# Side-chain replacements in an antibody Fv modelled against a Desulfosporosinus HPt domain

The target was an HPt domain-containing protein from Desulfosporosinus, and the sequence used may represent one domain of it. The site was a mostly helical surface with short loops, where acidic side chains lay beside leucines and tyrosines.

Target sequence: MNFTCRYDLKGFSNELGLPLKDMADLFSELIKEIKGELLEARNVLETRNLESLKQINHNIKGISANYRILDLYEQSCQISNALKISCDNQTLQSLFDNLFLTFESAVQEIIAFFAHEGIDISQ

Starting Fv: VH: QVQLVQSGAEVKKPGASVKVSCKGSGKRFTFSAMHWVRQAPGQRLEWIGEIIPPIKIGKYNQKFKGRVTLTVDISASTAYMELSSLRSEDTAVYYCARLPRSGWVGDEIWGQGTLVTVSS VL: DVVMTQSPLSLPVTPGEPASISCRSSQSLLHENFGTFLNWYLQKPGQSPQLLIYGASNRASGVPDRFSGSGSGTDFTLKISRVEAEDVGVYYCMQNLFSPLTFGQGTKVEIK

Here is the predicted structure of the unmutated complex.
């Protein structure tokens, strides 16, 4: 069976000069951080604290850009635009829900990639 | 908007060590690599290495093998570069920078630079 | 290490005239899925380097549209359509695909 992953983690490991074991530790820490940010966004959406939402999205956008999680980055850009124009709360909720679904899918693929390489990073 | 602030100029003798600090802010400091670059007078920019704060692993240009150590204090939002066994050829301005590793992103930030002078 | 070679190394210009700087890498900087890993910087006298172009052709935020980048693979060009006095300084290309990150020799642009 041919294994595929949307994220070229092996290529990125080679470019950084980091062994896959160190990459796995890195991505474990990134997954934990992004998950915390997304859970906090749920709380902040209920209170409409737009400044906190901007900070949360900015953090996810930065991590995604630097660690090549393209779909998360693109959705974070959409949220940045929505926050800039003070989009209604229902639209913001939908965008963050989509971001969370994309994150969960990304996590599954990243875990599967490392498992295929013999490294367990389940969280 | 976010700024990197480096420690002040240093004058050192050959054989000594120097430690340059680079203070940032925000959660980007915690999860973005911090790069170090130097420039000797009249010379090109030269990459020294990078540190990846979540795992506290430094990657170094082999040119500096064994003489450079990159560290980070996440709680203080500060990165450090220590260069040992200094020689006159190490006289340079040392920069810290957040340099993206992506062709999609142009968001980067440089510190103001730290002049290190090594003279007998 | 990826060797970055710039030409010319010195470029005297007349304000209002176009300028062109080339950069060649010893290896392809094109990534199949993530674009081209070539940046251009301007270092004005006494200042830190300033990003002008990333990904070979994308202008960084706040950079005037008289600056443009082109090229692919191993051959790259920075163009200034109409040089202004504030454009003086040393221009560097840099690759950020392979470790170590490497810079070109620099091209000193100065007013005639």
């Amino acid at each position: 069976m041919n294994f595929t992953c949307r994220y070229d983690l092996k290529g990125f490991s080679n470019e950084l000069g980091l062994p896959l074991k160190d990459m796995a530790d890195l991505f474990s820490e990134l997954i934990k951080e992004i998950k915390g940010e997304l859970l906090e966004a749920r709380n902040v959406l209920e209170t409409r604290n737009l400044e906190s939402l901007k900070q949360i999205n900015h953090n996810i956008k930065g991590i995604s850009a630097n660690y090549r999680i393209l779909d998360l980055y693109e959705q974070s850009c959409q949220i940045s635009n929505a926050l800039k124009i003070s989009c209604d709360n229902q639209t913001l909720q939908s965008l963050f829900d989509n971001l969370f679904l994309t994150f969960e899918s990304a996590v599954q693929e990243i875990i599967a990639f490392f498992a295929h390489e013999g490294i367990d990073i389940s969280q | 908007q976010v700024q990197l602030v480096q420690s002040g100029a240093e004058v050192k003798k050959p054989g000594a060590s120097v430690k340059v600090s680079c203070k940032g802010s925000g959660k980007r400091f915690t999860f973005s690599a911090m790069h170090w670059v130097r420039q000797a007078p009249g010379q090109r920019l030269e990459w020294i290495g990078e540190i990846i704060p979540p795992i506290k692993i430094g990657k170094y240009n082999q040119k500096f093998k064994g003489r450079v150590t990159l560290t980070v204090d996440i709680s203080a939002s500060t990165a450090y570069m220590e260069l040992s066994s200094l020689r006159s050829e190490d006289t340079a301005v040392y920069y810290c920078a957040r340099l993206p590793r992506s062709g999609w992103v142009g968001d980067e930030i440089w510190g103001q630079g730290t002049l290190v002078t090594v003279s007998s | 290490d990826v060797v970055m070679t710039q030409s010319p190394l010195s470029l005297p210009v007349t304000p209002g005239e176009p300028a062109s700087i080339s950069c060649r890498s010893s290896q392809s900087l094109l990534h199949e899925n993530f674009g081209t890993f070539l940046n251009w910087y301007l270092q004005k006298p006494g200042q830190s380097p300033q990003l002008l172009i990333y990904g070979a052709s994308n202008r960084a935020s706040g950079v005037p549209d008289r600056f443009s980048g082109s090229g692919s693979g191993t051959d790259f060009t920075l163009k200034i359509s109409r040089v202004e006095a504030e454009d003086v300084g040393v221009y560097y290309c840099m690759q950020n695909l392979f470790s170590p990150l490497t810079f070109g020799q620099g091209t000193k642009v100065e007013i005639k």

Binder residues are marked HC (heavy chain) or LC (light chain), and target residues have no prefix. Numbering is sequential along each chain and follows no antibody scheme. All complexes were computed, and the outcomes drawn from them are predictions rather than measurements. Each variant was built from and ranked against the reference, meaning the best design up to that point.

## HC K27N

HC K27, in CDR-H1, formed salt bridges with target E33 and E37. Its replacement by asparagine left predicted affinity about the same, and the starting design remained the reference. The asparagine only grazed Q55, while HC R28 gained a hydrogen bond to N59. Either that bond compensated or the salt bridges contributed little, as is common for exposed charge pairs.

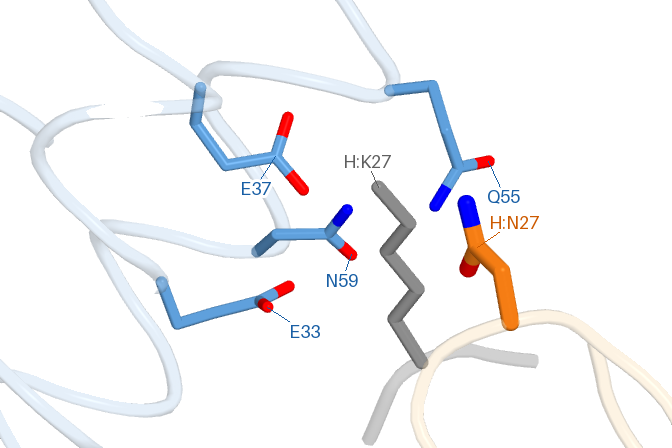
HC K27N, with the old side chain in gray, the new one in orange, and target E33, E37, Q55 and N59 in blue. Only one of the repeated predictions is pictured each time, with dashes for its possible hydrogen bonds; the discussion ignores those that don't recur across predictions.

## LC H31W

Tryptophan replaced LC H31, a CDR-L1 residue hydrogen-bonded to target E15. The variant underperformed severely in silico and was dropped. It could not be placed reliably on the target, so its contacts were unknown. The larger ring may not have fitted this polar position.

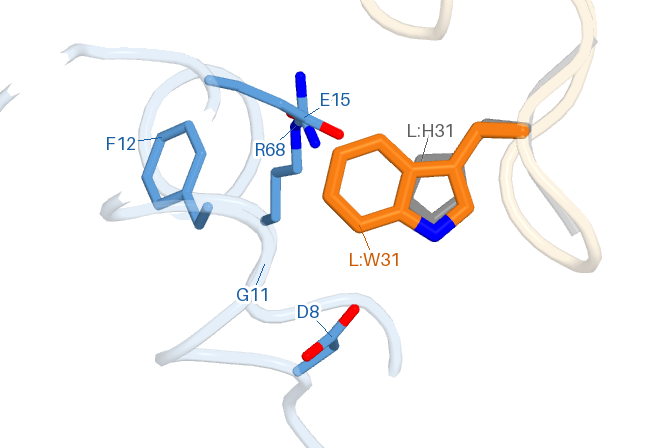
LC H31W overlaid on the reference pose, near target F12, E15 and R68.

## HC D107I

HC D107, in CDR-H3, had no persistent contact with the target. Isoleucine here was expected to reduce affinity and was not kept. No dependable binding arrangement emerged, so contacts could not explain the result, although the aspartate may have helped shape the loop.

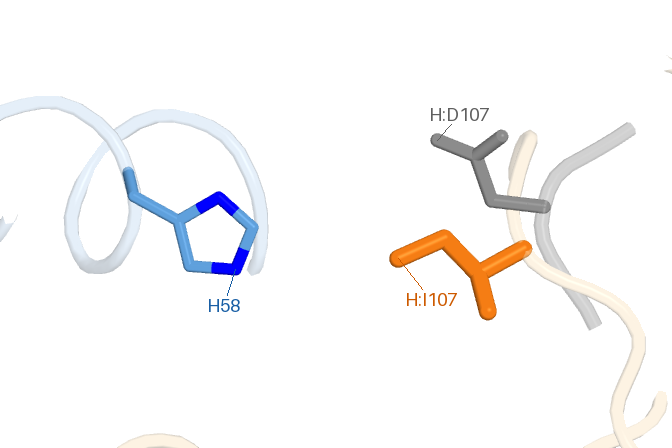
HC D107I overlaid on the reference pose, with target H58.

## HC R28T and LC F98Q

Threonine replaced HC R28 in CDR-H1, which lay against target H58 and hydrogen-bonded to it. Glutamine replaced LC F98 in CDR-L3, which had no stable target partner. The pair outperformed the reference in silico, and both were carried forward.

HC T28 only brushed H58 and N59, LC Q98 made no lasting contact, and HC S32 gained a hydrogen bond to N66. A shorter side chain may have let CDR-H1 settle differently, or removing an unengaged aromatic ring may have helped. Neither replacement was tested alone.

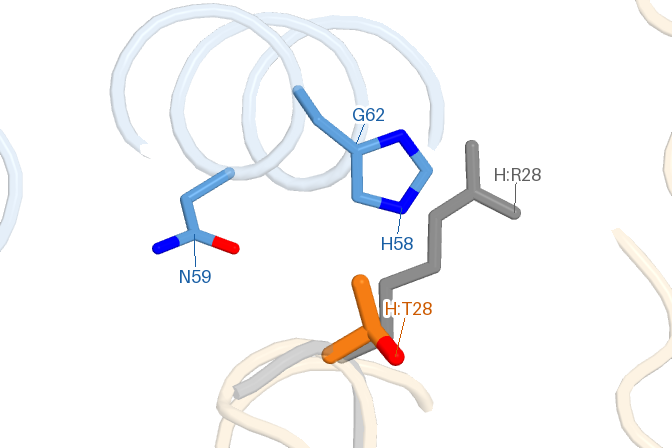
HC R28T with target H58, N59 and G62.

## HC W104L

In CDR-H3, HC W104 rested against target L70 and Y73. Leucine was expected to enhance affinity, and this variant became the reference. HC L104 retained Y73, while LC N33 took up contact with L70. HC S102 reached A65, and the HC R101 backbone hydrogen-bonded to N66. CDR-H1 meanwhile lost contacts with N59 and I63, along with the HC S32 bond to N66. The smaller nonpolar side chain probably allowed CDR-H3 and CDR-L1 to sit more closely against the target.

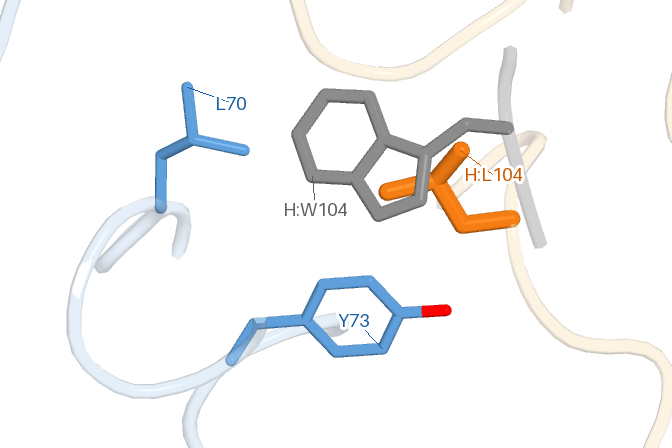
HC W104L beside target L70 and Y73.

## HC P54V

HC P54, in CDR-H2, touched target E29. With valine in its place, the design outperformed the reference in silico and succeeded it. Valine touched the same residue, so the contacts did not explain the gain. Release of proline's backbone constraint was one possible cause.

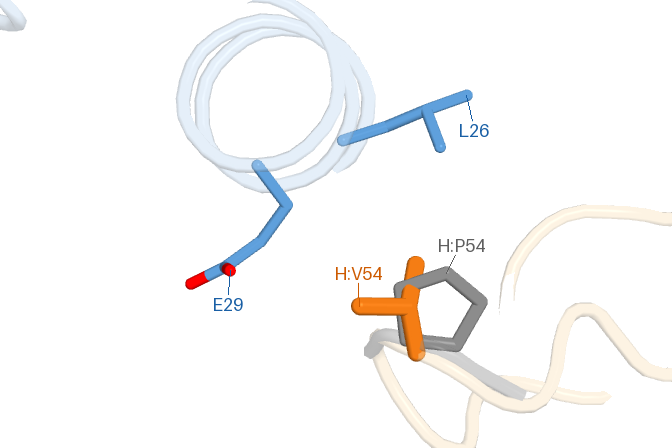
HC P54V near target L26 and E29.

## HC I55K

The neighbouring HC I55, which lay against target D25 and L26, was changed to lysine. Predicted affinity fell, and isoleucine was retained. The lysine left both partners to form a salt bridge with E29, while HC I57 picked up L26. The new charge pair apparently did not repay the loss of isoleucine's close fit against the helix.

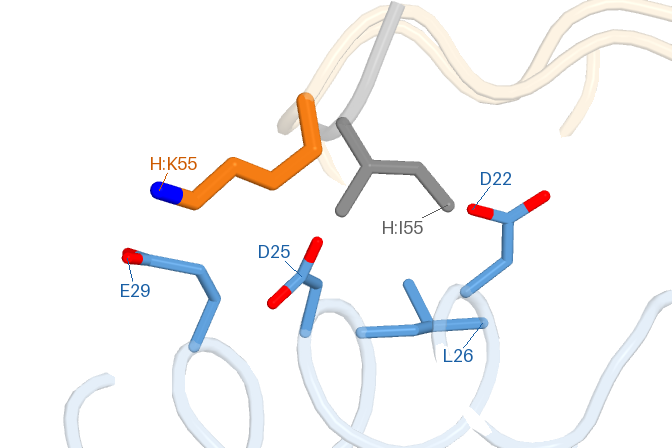
HC I55K with target D22, D25, L26 and E29.

## HC A33V and HC D107L

Valine replaced HC A33 in CDR-H1, and leucine replaced HC D107 in CDR-H3. The old residues had only marginal contact with target Y67 and H58, respectively. Together the replacements were expected to reduce affinity greatly, and neither was kept.

HC V33 still only skimmed Y67, and HC L107 had no consistent partner. Elsewhere, HC K59 lost its bond to the G17 backbone and its contact with L18, and HC R101 lost its backbone bond to N66. These indirect effects suggested shifted loops. The result agreed with the earlier penalty for a nonpolar residue at HC 107, but the valine could also have contributed.

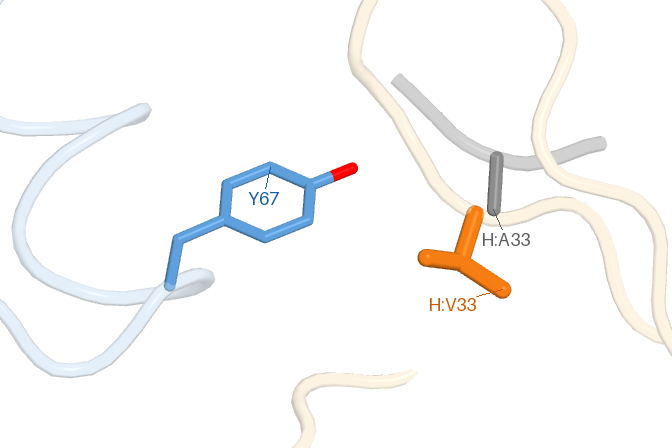
HC A33V beside target Y67.

## HC R101Q and LC Q98Y

This variant put glutamine at HC R101 in CDR-H3 and tyrosine at LC Q98. The arginine had lain against target L16, with its backbone bonded to N66, whereas LC Q98 had only grazed E15. The combination underperformed in silico, leaving the reference unchanged.

HC Q101 kept the backbone bond but lost L16, and LC Y98 remained marginal. LC S99 lost its backbone bond with E15, and HC K59 left L18 and moved its hydrogen bond from the backbone of G17 to that of L16. Poorer contact around L16 was a plausible cause, though the replacements could not be separated.

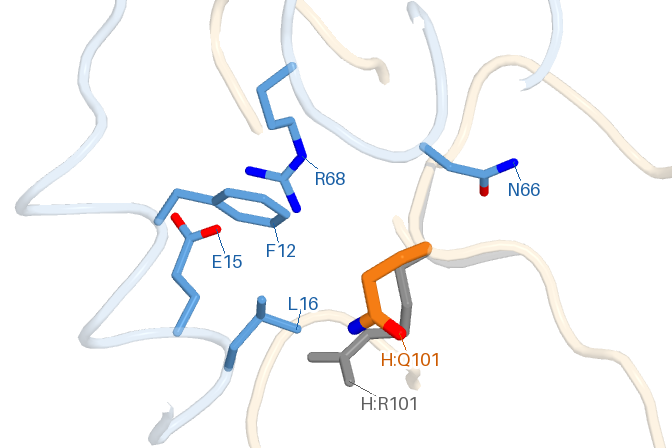
HC R101Q with target F12, E15, L16, N66 and R68.

## HC R101H

HC R101, with the same contacts to target L16 and N66, was next replaced by histidine alone. The change was expected to reduce affinity, so arginine stayed. Histidine preserved those contacts and added F12 and a backbone bond to R68. However, although HC K59 gained contact with L16, it lost its bond to G17, and LC S99 lost its bond to the L16 backbone. Arginine's length or charge may have suited this region better, despite histidine's added contacts.

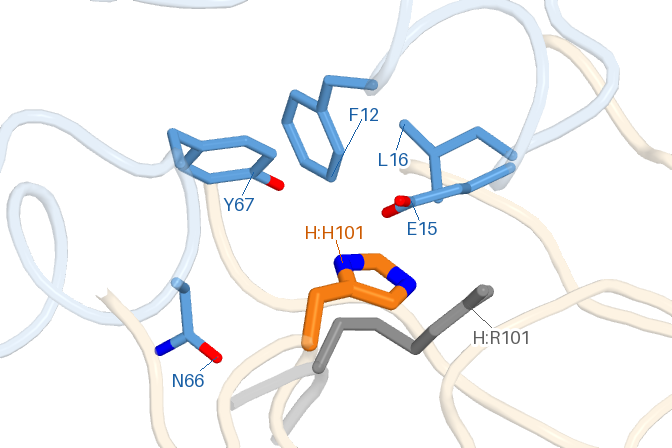
HC R101H among target F12, E15, L16, N66 and Y67.

## HC I57K

HC I57, in CDR-H2, rested against target D22 and was changed to lysine. This variant outperformed the reference in silico and was carried forward. Lysine maintained the contact and added a salt bridge to D22. LC Q98 also settled against E15, while HC K59 lost its G17 bond and L18 contact, suggesting that these were dispensable. Unlike at HC 55, lysine here added a charge pair without giving up the original contact, which probably explained the difference.

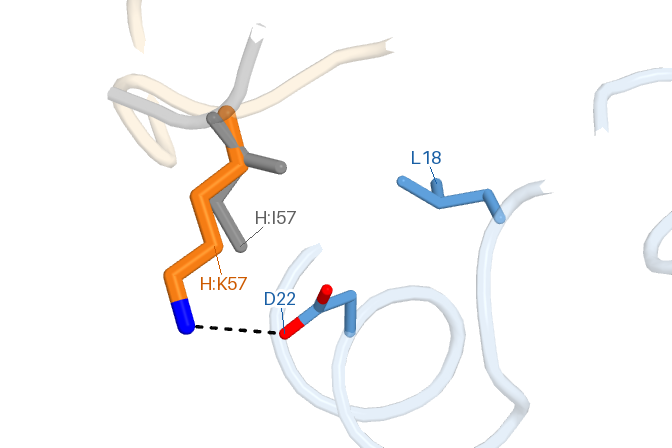
HC I57K near target L18 and D22.

## HC F31H and LC N33I

Histidine replaced HC F31 in CDR-H1, which nestled against target E29, L30 and E33 and bonded through its backbone to Y67. Isoleucine replaced LC N33 in CDR-L1, which touched L70. A large loss of affinity was predicted, and both were discarded.

HC H31 lost E29 but kept the other contacts, and LC I33 still met L70. LC H31 lost the hydrogen bond it had by then formed with R68, and LC Q98 lost E15, although HC S102 gained a bond to the A65 backbone. A smaller, more polar ring at HC 31, a disturbed CDR-L1, or both could have been responsible.

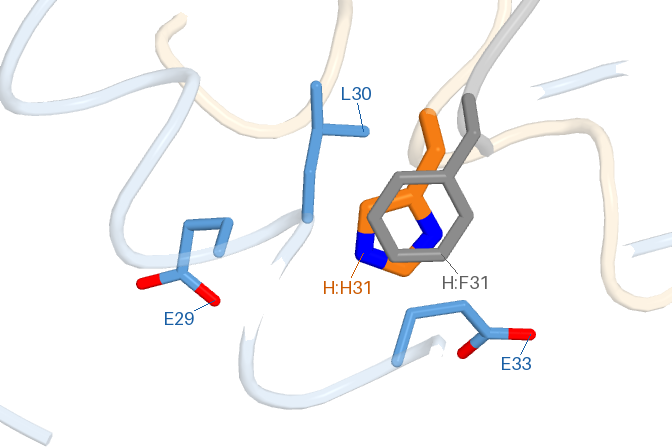
HC F31H with target E29, L30 and E33.

## HC S32L

HC S32, in CDR-H1, made only glancing contact with target Y67. The leucine variant performed about as well as the reference in silico and was not adopted. Leucine reached N66 and HC K27 formed a salt bridge with E33, but HC F31 lost E29. These changes may have cancelled out.

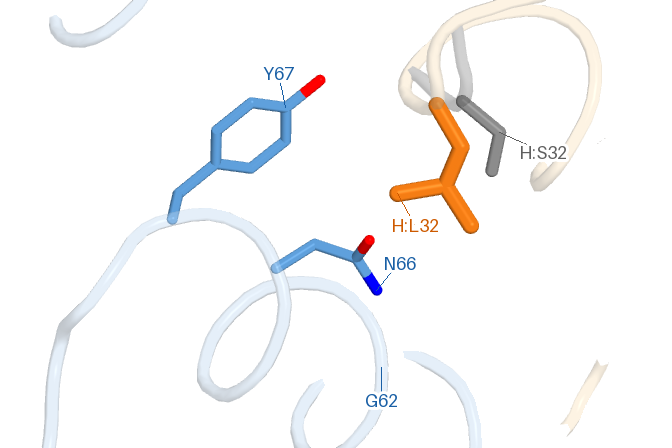
HC S32L near target G62, N66 and Y67.

## HC P100N

Asparagine replaced HC P100, a CDR-H3 residue that scarcely reached target N66. Expected affinity was essentially unchanged, and proline was retained. The asparagine lay against N66 and hydrogen-bonded to it, while HC S102 bonded to the A65 backbone and LC F34 met A65. The cost of removing water from the polar groups may have offset the new bonds.

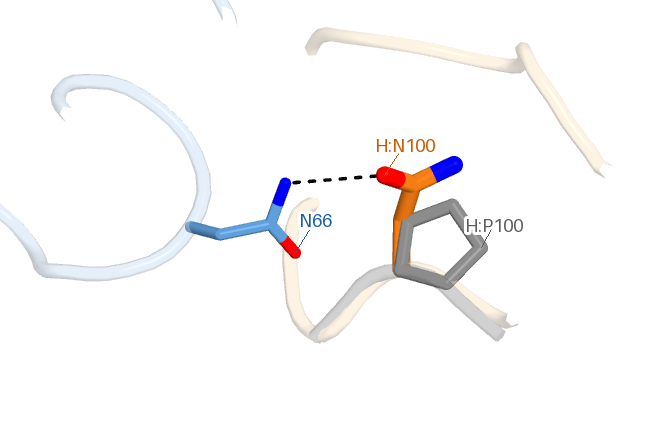
HC P100N beside target N66.

## Final design and the preferences of the site

The best design overall was the reference established by HC I57K. It also carried HC R28T, HC P54V, HC W104L and LC F98Q, and it far outperformed the start in silico, with a confidently modelled interface.

Final Fv: VH: QVQLVQSGAEVKKPGASVKVSCKGSGKTFTFSAMHWVRQAPGQRLEWIGEIIPVIKKGKYNQKFKGRVTLTVDISASTAYMELSSLRSEDTAVYYCARLPRSGLVGDEIWGQGTLVTVSS VL: DVVMTQSPLSLPVTPGEPASISCRSSQSLLHENFGTFLNWYLQKPGQSPQLLIYGASNRASGVPDRFSGSGSGTDFTLKISRVEAEDVGVYYCMQNLQSPLTFGQGTKVEIK

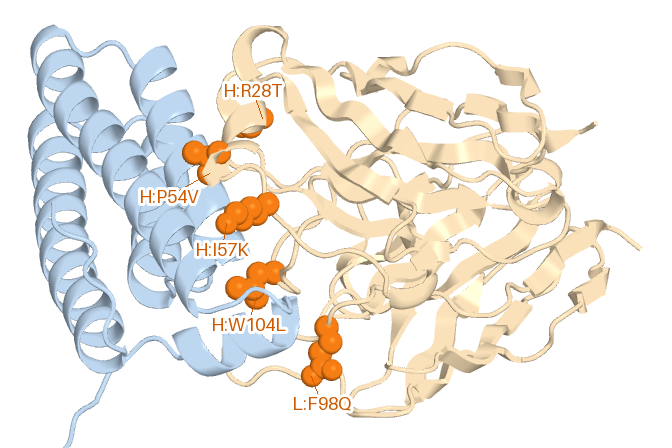
The final complex, with the target in pale blue, the binder in pale orange, and side chains that differ from the start as orange spheres.

Along the target's acidic helix, the predictions favored a mostly nonpolar binder surface: HC F31 against E29, L30 and E33, and branched side chains at HC 52, 54 and 55 against D25, L26 and E29. Lysine was favored at HC 57, where it paired with D22 while preserving contact. In CDR-H3, the preferred residues were arginine at HC 101, beside L16, and leucine rather than tryptophan at HC 104, beside Y73. Polar LC H31, Q98 and S99 engaged R68, E15 and L16, while LC N33 and F34 covered L70. Support for HC T28, HC F31, LC N33 and LC Q98 came only from paired replacements, and HC I52, LC F34 and LC S99 were never varied.

The predictions disfavored tryptophan at LC 31, lysine at HC 55, shorter polar residues at HC 101, and nonpolar replacements of HC D107, even though that residue hardly met the target. An added hydrogen bond or salt bridge did not by itself ensure higher predicted affinity, and was best weighed against the contacts it displaced.